# Fitting an antibody Fv to the acidic loops of a DUF4189 protein

The site on this DUF4189 domain-containing protein from Alphaproteobacteria posed a mixed chemical problem. Aspartate-rich loops lay alongside tyrosines, a methionine and an arginine, so a binder had to accommodate both charges and nonpolar surface within one footprint.

Target sequence: MTLLVLLASLYVAPNAWAVGAIAIDDQMGDDEPAYGVAVGEDNKRSAKKAALRYCRQNGGSNCRFIVWFETCGAVAVSKDYYGYGYGRTKAKATADALNMCDSNECNIVSAECE

Starting Fv: VH: QVQLQESGPGLVAPSQSLSITCTVSGFSLTSYDVNWVRQPPGKGLEWLGMIRYSGETSYNSALKSRLSISKDNSKSQVFLKMNSLHTDDTARYYCARGDRMIIAYWGQGTTLTVSS VL: DIVLTQSPASLSASVGETVTITCRASGNVKKKLAWYQQKQGKSPQLLVYYAHLLQDGVPSRFSGSGSGTQYSLKINSLQPEDFGSYYCQHFRPTPFTFGGGTKLEIK

The predicted pose of the binder on its target:
């Protein structure tokens, strides 16, 4: 006679707002800027730490925190410039990043949403 | 350790040419830009031009016909040449490192006096 | 060419005060704007780039803001070492230009 045990489980995280962050190392000479875009973090401190960690993992030695965001964040780079953006949609975030980057050589290198 | 050092003639007569050398250390001229900036006594900063890591140059529009910037990557040297000097060219001349268009590291500058 | 107009041209303030220096561009520089401090007899030092990012080692009492054609540098809780001249400079694209400068004197 096999006893079947069901475990009810799971918990929604507390009502913490998900927070994203962007970090960039823009001191890499002729190399492309290193960057980190974090989403899904519980608070601003952990979002900043994650963005900085991702930036370092992408090769940045001098990563710096840029901005927190609530929904979508994006980074664009070119040979000479970079841009970042955020907003309620990926389209808004990427458009703002490209506009700030302001070169026909600009490419979106990261776009992340909650 | 990033360093830039300007070296020039100090005193030059009007109508002659200026040549200033910027010697750099702690970075490669194949990876960073060098900008030239001058400052007349008691006045503001004036951008003169830059040479990109690639060798491409750009210049102040008003001075372009008299300026030339070149470099020797293997000697870590950047050269500023200015022709047809006037007394108005009396200034302190700086070289400074550019990194994605951001100018953060400056030499101490060298003074040029244009006087007969 | 982009012309940068700084105001005021000179300014006196006491230690502990907050001051704001402005820079107006003749065209949209899209936050490609830097601020420099120059102390008497010294080379300029970068304070702010991309309108609001502090260079490493710059005290947090300095802050930059602005977009488009209007930019400002704010110094909170002014210290004796903050006197000197301040310049804005754009880097979108060449030729780069500097503003005319603001001389800050501490009372």
């Amino acid at each position: 006679m096999t006893l079947l045990v069901l475990l009810a489980s799971l918990y929604v995280a507390p009502n913490a707002w998900a927070v994203g962050a962007i970090a960039i190392d823009d001191q890499m000479g002729d190399d492309e800027p290193a960057y980190g875009v974090a989403v899904g973090e519980d608070n601003k401190r952990s979002a900043k730490k994650a963005a900085l960690r991702y930036c370092r993992q992408n090769g940045g030695s001098n990563c710096r925190f840029i901005v927190w965001f609530e929904t979508c964040g994006a980074v664009a780079v070119s040979k000479d410039y970079y841009g970042y953006g955020y907003g309620r949609t990926k389209a808004k975030a990427t458009a703002d990043a490209l506009n700030m980057c302001d070169s026909n050589e600009c490419n979106i290198v990261s776009a992340e949403c909650e | 350790q990033v360093q830039l050092q300007e070296s020039g003639p100090g005193l030059v007569a009007p109508s002659q040419s200026l040549s200033i050398t910027c010697t750099v250390s702690g970075f490669s001229l194949t990876s960073y830009d060098v900008n030239w900036v001058r400052q007349p006594p008691g006045k503001g900063l004036e951008w003169l031009g830059m040479i990109r890591y690639s060798g491409e140059t750009s210049y102040n529009s008003a001075l372009k016909s008299r300026l030339s910037i070149s470099k020797d990557n293997s000697k870590s040297q950047v050269f500023l040449k200015m022709n047809s000097l006037h007394t108005d060219d009396t200034a302190r001349y700086y070289c400074a490192r550019g990194d994605r268009m951001i100018i953060a590291y400056w030499g101490q500058g060298t003074t040029l006096t244009v006087s007969s | 060419d982009i012309v940068l107009t700084q105001s005021p041209a000179s300014l006196s303030a006491s230690v502990g005060e907050t001051v704001t220096i402005t820079c107006r561009a003749s065209g949209n520089v899209k936050k490609k704007l830097a601020w420099y401090q120059q102390k008497q007899g010294k080379s300029p030092q970068l304070l702010v780039y991309y309108a609001h990012l502090l260079q490493d080692g710059v005290p947090s009492r300095f802050s930059g803001s602005g977009s488009g054609t209007q930019y400002s540098l704010k110094i909170n809780s002014l210290q004796p070492e903050d006197f000197g001249s301040y310049y804005c400079q754009h880097f979108r694209p060449t030729p780069f230009t500097f503003g005319g400068g603001t001389k800050l004197e501490i009372k």

All structures were modelled, and each effect on binding was judged by computation rather than measured. HC and LC mark the antibody's heavy and light chains, each numbered sequentially; residues without either label belong to the target.

## 1. HC position 32

Swapping Y to T at HC position 32 was predicted to impair binding severely. This CDR-H1 tyrosine had rested against target G29, and the variant could not be placed reliably. Glycine leaves the backbone exposed, and threonine was probably too short to cover it as a flat ring could.

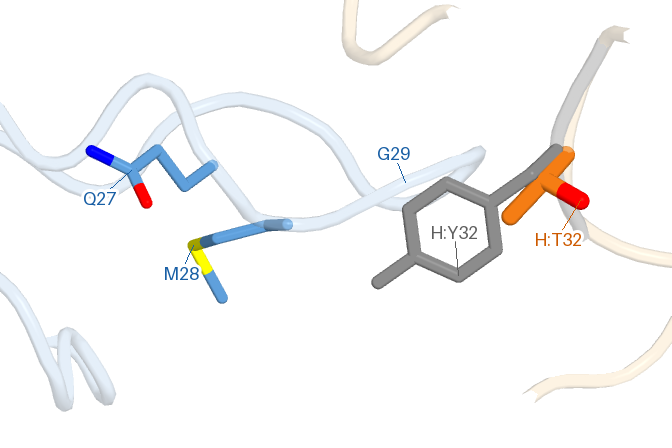
HC Y to T at position 32, laid onto the earlier pose near target Q27, M28 and G29, with the old side chain gray, the new one orange and target residues blue. Throughout, dashed lines are the polar contacts of just the one model drawn; a bond that most other predictions lack is treated as absent in the text.

## 2. LC position 50

A swap of Y to W at LC position 50 was expected to reduce affinity sharply. The CDR-L2 tyrosine had lain against target Y82 and M100, whereas tryptophan gave no dependable complex. The larger ring system may have been too bulky for that space.

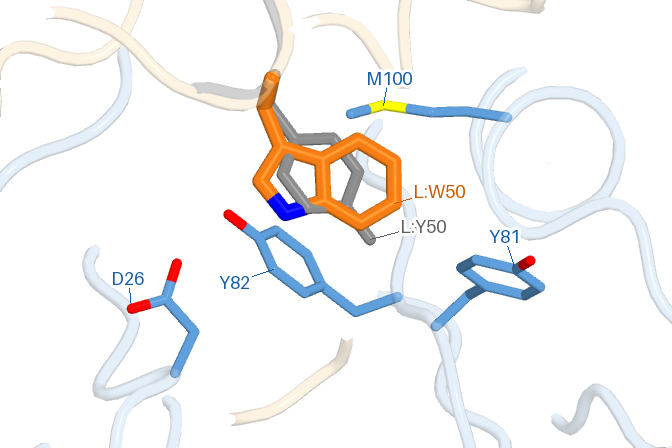
LC Y to W at position 50, laid onto the earlier pose near target Y81, Y82 and M100.

## 3. LC positions 30 and 53

Together, K to Y at LC position 30 and L to Y at LC position 53 were predicted to impair binding greatly. The lysine had formed a salt bridge with target D102 and a hydrogen bond with N99, while the leucine had touched target R64 and I66. The variant's placement was uncertain. Lost charge pairing or added bulk could each have been responsible.

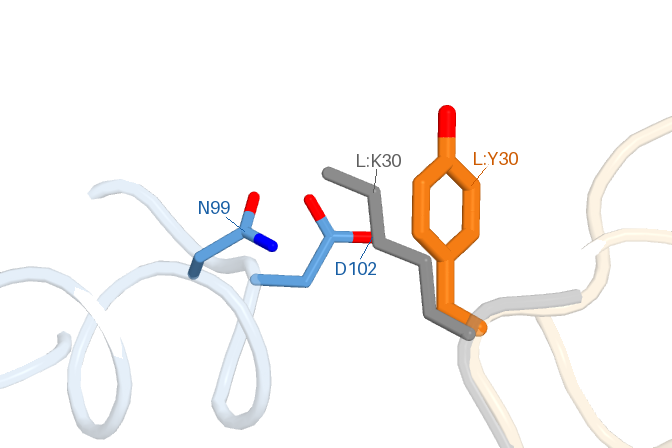
LC K to Y at position 30, laid onto the earlier pose near target N99 and D102.

## 4. HC position 99 and LC position 91

Affinity was expected to fall steeply with D to S at HC position 99 and F to N at LC position 91. The aspartate had touched target Q27 and hydrogen-bonded to the G29 backbone, and the phenylalanine's backbone had bonded to target Y81. No credible pose emerged. Smaller side chains may have left both CDR3 loops less well supported, but neither swap was tested alone.

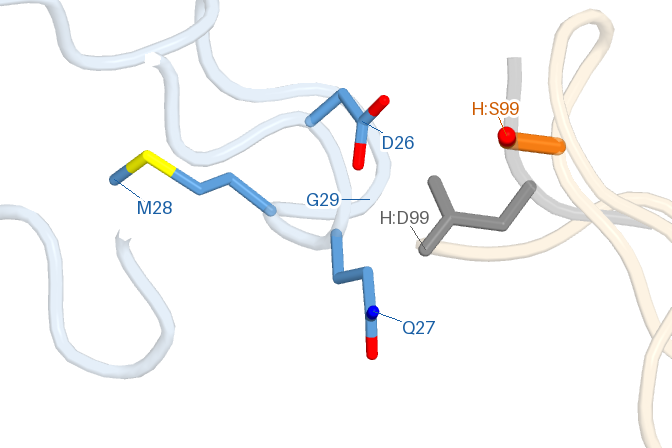
HC D to S at position 99, laid onto the earlier pose near target D26, Q27 and G29.

## 5. HC position 104

Swapping A to R at HC position 104 was predicted to improve binding greatly. Alanine had made no consistent contact, but arginine reached from CDR-H3 to form a salt bridge with target D26, hydrogen-bond to its backbone and lie against Q27. A long, positive side chain seemed well suited to this acidic loop.

Elsewhere, HC Y105 gained a hydrogen bond to target Q27 and HC R100 one to the Y81 backbone, while HC D99 and LC L53 lost contacts. The swap was carried forward.

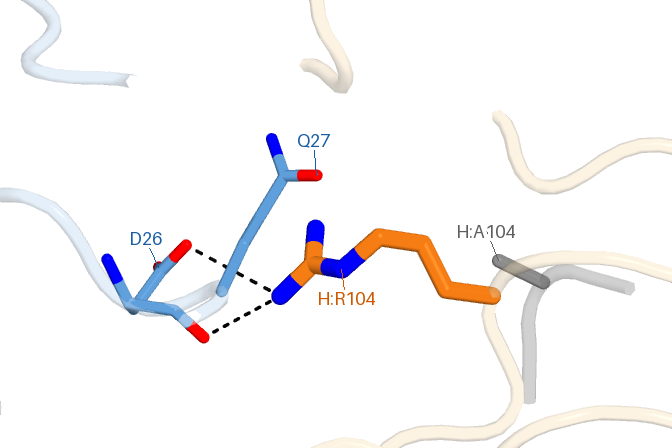
HC A to R at position 104, beside target D26 and Q27.

## 6. LC position 54

With L to I at LC position 54, predicted binding was essentially unchanged from the best design so far. Both residues hydrogen-bonded to target R64 through their own backbone, which likely made the side chain's shape unimportant. Leucine stayed.

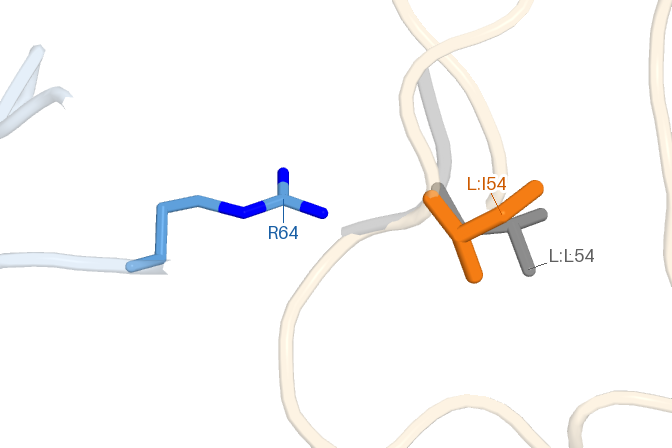
LC L to I at position 54, beside target R64.

## 7. LC positions 49 and 50

Combining Y to L at LC position 49 with Y to T at LC position 50 was expected to reduce affinity. The framework residue LC Y49 had hydrogen-bonded to target D26 and R64, which leucine only grazed. Threonine still touched target M100 but lost the tyrosine's contact with Y82, including a hydrogen bond to its backbone. Both replacements apparently lacked the reach of a ring tipped with a hydroxyl, though their shares of the loss were unclear.

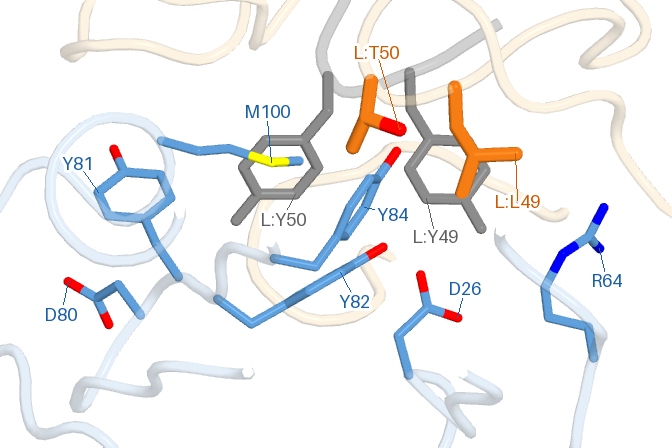
LC Y to L at position 49 and Y to T at position 50, with target D26, R64, Y82 and M100.

## 8. HC position 31 and LC position 91

The pairing of S to T at HC position 31 and F to Y at LC position 91 left expected affinity about the same. Threonine kept the backbone-to-backbone hydrogen bond with target D30, and tyrosine kept both the backbone bond and the close fit to target Y81. HC R52 gained a salt bridge to target D30, but HC D33 also came near that acid, possibly offsetting it. Neither swap was retained.

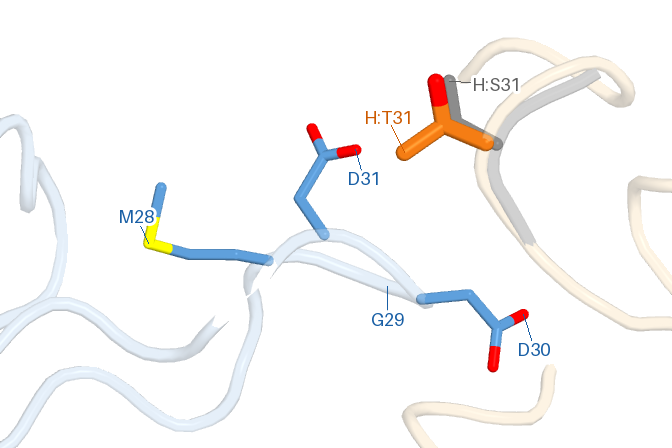
HC S to T at position 31, near target G29, D30 and D31.

## 9. HC position 104

Changing R to L at HC position 104 was predicted to impair binding heavily. Arginine had engaged target D26 and Q27, and with leucine the complex could no longer be modelled with confidence. Since alanine had also fared much worse here, arginine's charge and hydrogen bonding probably mattered more than simply filling space.

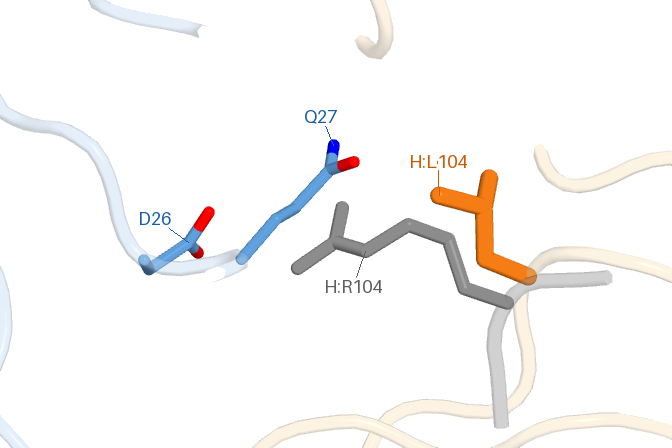
HC R to L at position 104, beside target D26 and Q27.

## 10. HC position 101 and LC position 93

Swapping M to R at HC position 101 along with P to I at LC position 93 was expected to reduce affinity. Arginine kept methionine's contacts with target D80 and Y81, adding a salt bridge to the former and a hydrogen bond to the latter. Isoleucine lost proline's faint contact with target Y81. These contacts did not explain the decline. Burying a charge may have cost more than it returned, or CDR-L3 may have needed proline's rigidity.

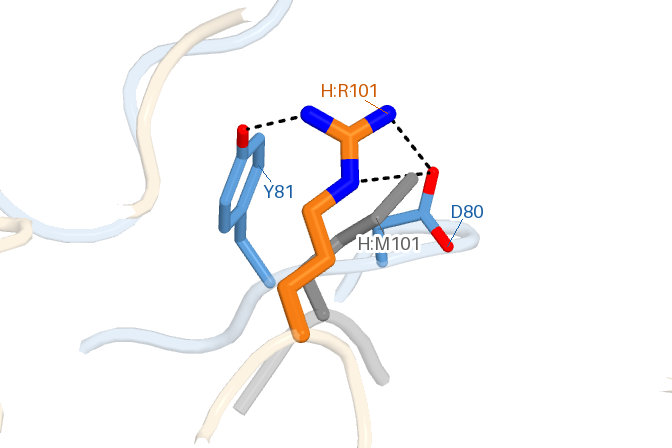
HC M to R at position 101, beside target D80 and Y81.

## 11. HC position 100

For R to L at HC position 100, the prediction was greatly impaired binding. This arginine had hydrogen-bonded to the backbone of target S78, K79 and Y81 while resting against P33 and D80. The leucine variant had no trustworthy pose. A guanidinium group can donate to several backbone carbonyls at once, so its loss likely removed a central anchor.

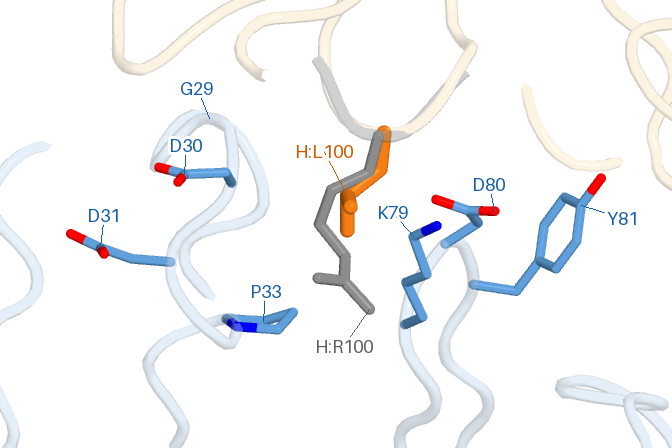
HC R to L at position 100, laid onto the earlier pose near target P33, K79, D80 and Y81.

## 12. HC position 52 and LC position 91

A large reduction in affinity was expected from R to Y at HC position 52 with F to N at LC position 91. The arginine had formed a salt bridge with target D80, despite nearby K79, and the phenylalanine had sat against target Y81. The variant's position was unresolved. Asparagine at LC position 91 had also featured in round 4, making it a suspect, but the lost salt bridge was equally plausible.

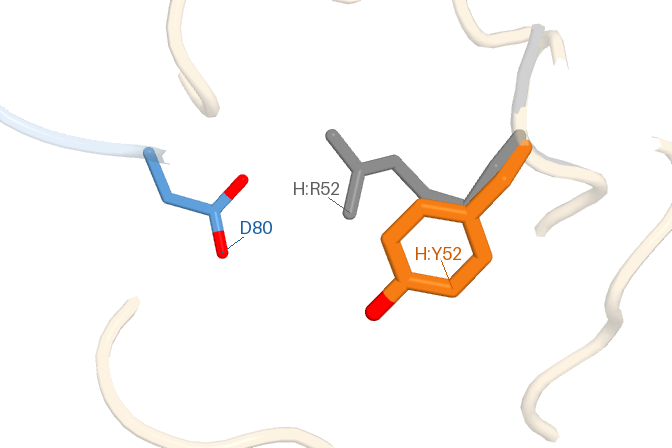
HC R to Y at position 52, laid onto the earlier pose near target D80.

## 13. LC position 31

The swap of K to F at LC position 31 was predicted to improve binding. Lysine had found no lasting partner, whereas phenylalanine settled against target M100. Aromatic rings pair well with methionine, so covering this nonpolar side chain was the likely benefit. LC K30 also regained its hydrogen bond to target N99, and LC L53 its contact with I66. This became the best design so far.

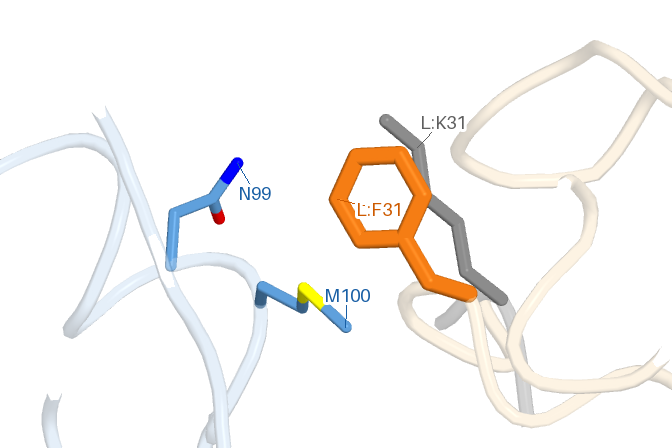
LC K to F at position 31, beside target N99 and M100.

## 14. HC position 101 and LC position 32

Introducing M to Q at HC position 101 and K to P at LC position 32 was expected to reduce affinity drastically. Methionine had fitted against target D80 and Y81, but glutamine only brushed Y81 and Y82. Lysine had lain along target Y81 and hydrogen-bonded to the M100 and C101 backbones; proline, which cannot donate such bonds, merely touched M100.

The whole Fv shifted, gaining some contacts but breaking the links from HC S31 to target D30 and from HC R52 to target D80. Either swap could have triggered the move.

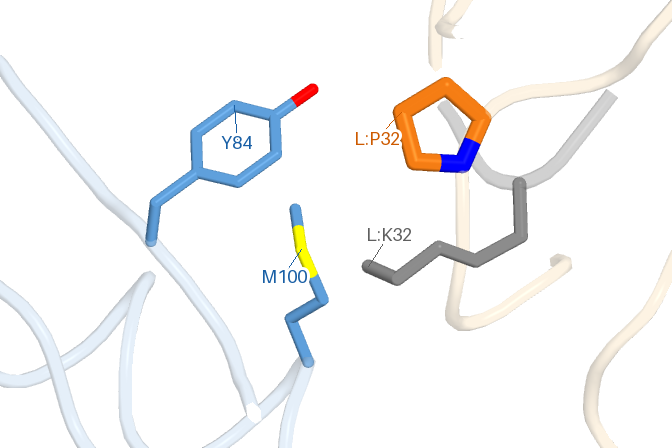
LC K to P at position 32, with the old binder laid onto the new pose near target Y84 and M100.

## 15. LC position 50

Binding was predicted to be impaired by Y to S at LC position 50. Serine scarcely reached target Y82 and M100, and the hydrogen bond to the Y82 backbone disappeared. LC K32 and LC Y49 also lost bonds to the target. Taken with the tryptophan and threonine variants, this suggested a space sized for tyrosine.

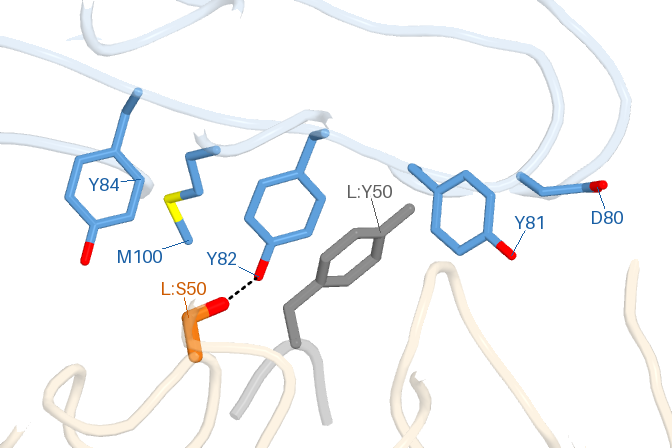
LC Y to S at position 50, near target Y82, Y84 and M100.

## 16. HC position 58 and LC position 55

Jointly, S to Y at HC position 58 and Q to E at LC position 55 were expected to enhance affinity. Neither residue at HC position 58 made a persistent contact. Glutamine had only skimmed target R64, while the similarly sized glutamate formed a salt bridge with it, although LC Y49 lost its hydrogen bond to that arginine. The charge pair was the more evident explanation, but it was not isolated. Both swaps were carried forward.

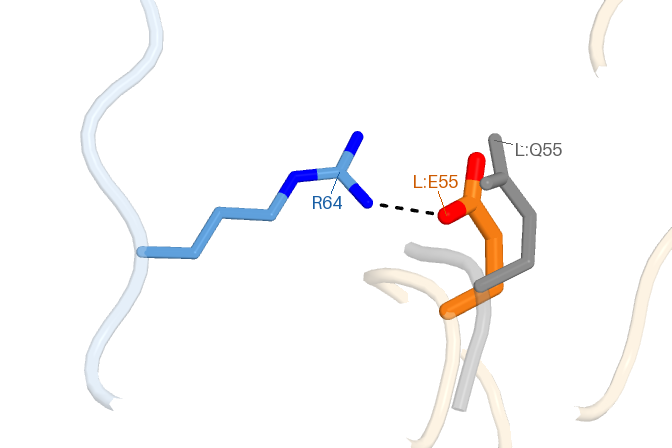
LC Q to E at position 55, beside target R64.

## 17. HC position 104 and LC position 31

Swapping R to A at HC position 104 and F to M at LC position 31 was predicted to impair binding severely. Arginine had engaged target D26 and Q27, and phenylalanine had covered target N99 and M100; neither replacement held a contact. HC Y32 and HC R97 also let go of target Q27. Rounds 5 and 9 pointed to the missing arginine as a major cause, leaving methionine's share uncertain.

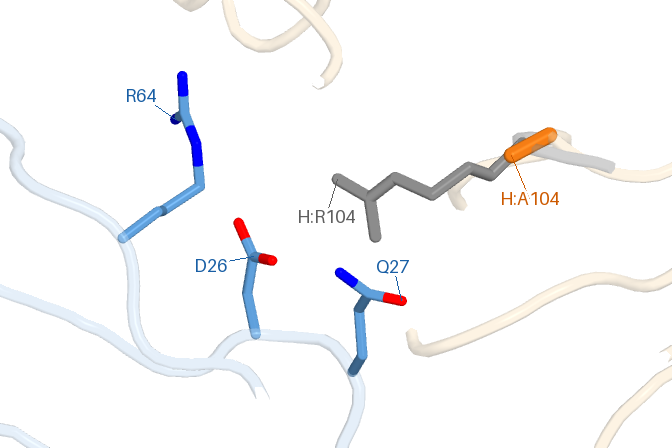
HC R to A at position 104, near target D26, Q27 and R64.

## The resulting design

The best design overall came from round 16. It carried A to R at HC position 104, S to Y at HC position 58, K to F at LC position 31 and Q to E at LC position 55. It was predicted to improve binding greatly over the start, with a confidently modelled interface.

Final Fv: VH: QVQLQESGPGLVAPSQSLSITCTVSGFSLTSYDVNWVRQPPGKGLEWLGMIRYSGETYYNSALKSRLSISKDNSKSQVFLKMNSLHTDDTARYYCARGDRMIIRYWGQGTTLTVSS VL: DIVLTQSPASLSASVGETVTITCRASGNVKFKLAWYQQKQGKSPQLLVYYAHLLEDGVPSRFSGSGSGTQYSLKINSLQPEDFGSYYCQHFRPTPFTFGGGTKLEIK

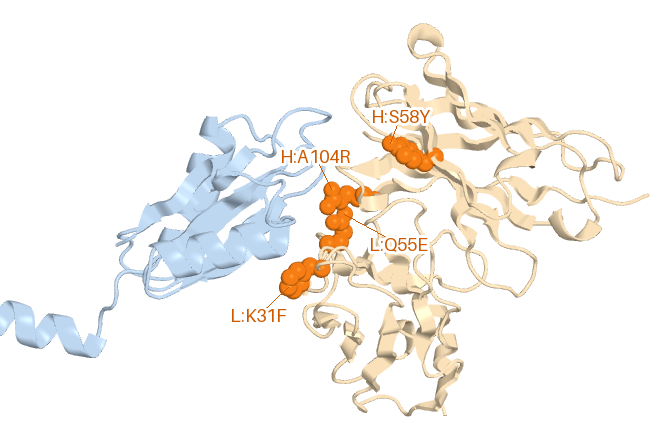
The final complex, with the target pale blue, the binder pale orange and side chains that differ from the start as orange spheres.

## What this target wants

The predictions favored arginines facing the acidic loops: HC R104 at target D26, and HC R100 bonding to the backbone around target S78 to Y81. Leucine substituted for neither. They also favored aromatic rings of the right size, with HC Y32 over target G29, LC Y50 against target Y82 and M100, and LC F31 on target M100.

Evidence from paired swaps was less certain. It supported an acid at LC position 55 opposite target R64, tyrosine at LC position 49, and phenylalanine or tyrosine at LC position 91 and methionine at HC position 101 beside target Y81. It also favored keeping HC R52 for target D80, LC K30 for target D102 and LC K32 for the target backbone at M100 and C101.

Conservative swaps at backbone-mediated contacts made little predicted difference. The changes to avoid were shrinking the contact tyrosines, enlarging LC Y50 and stripping the anchoring arginines. An extra salt bridge did not guarantee a better prediction, and the gains came where a side chain with little or no contact was replaced by one that reached a chemically matched partner.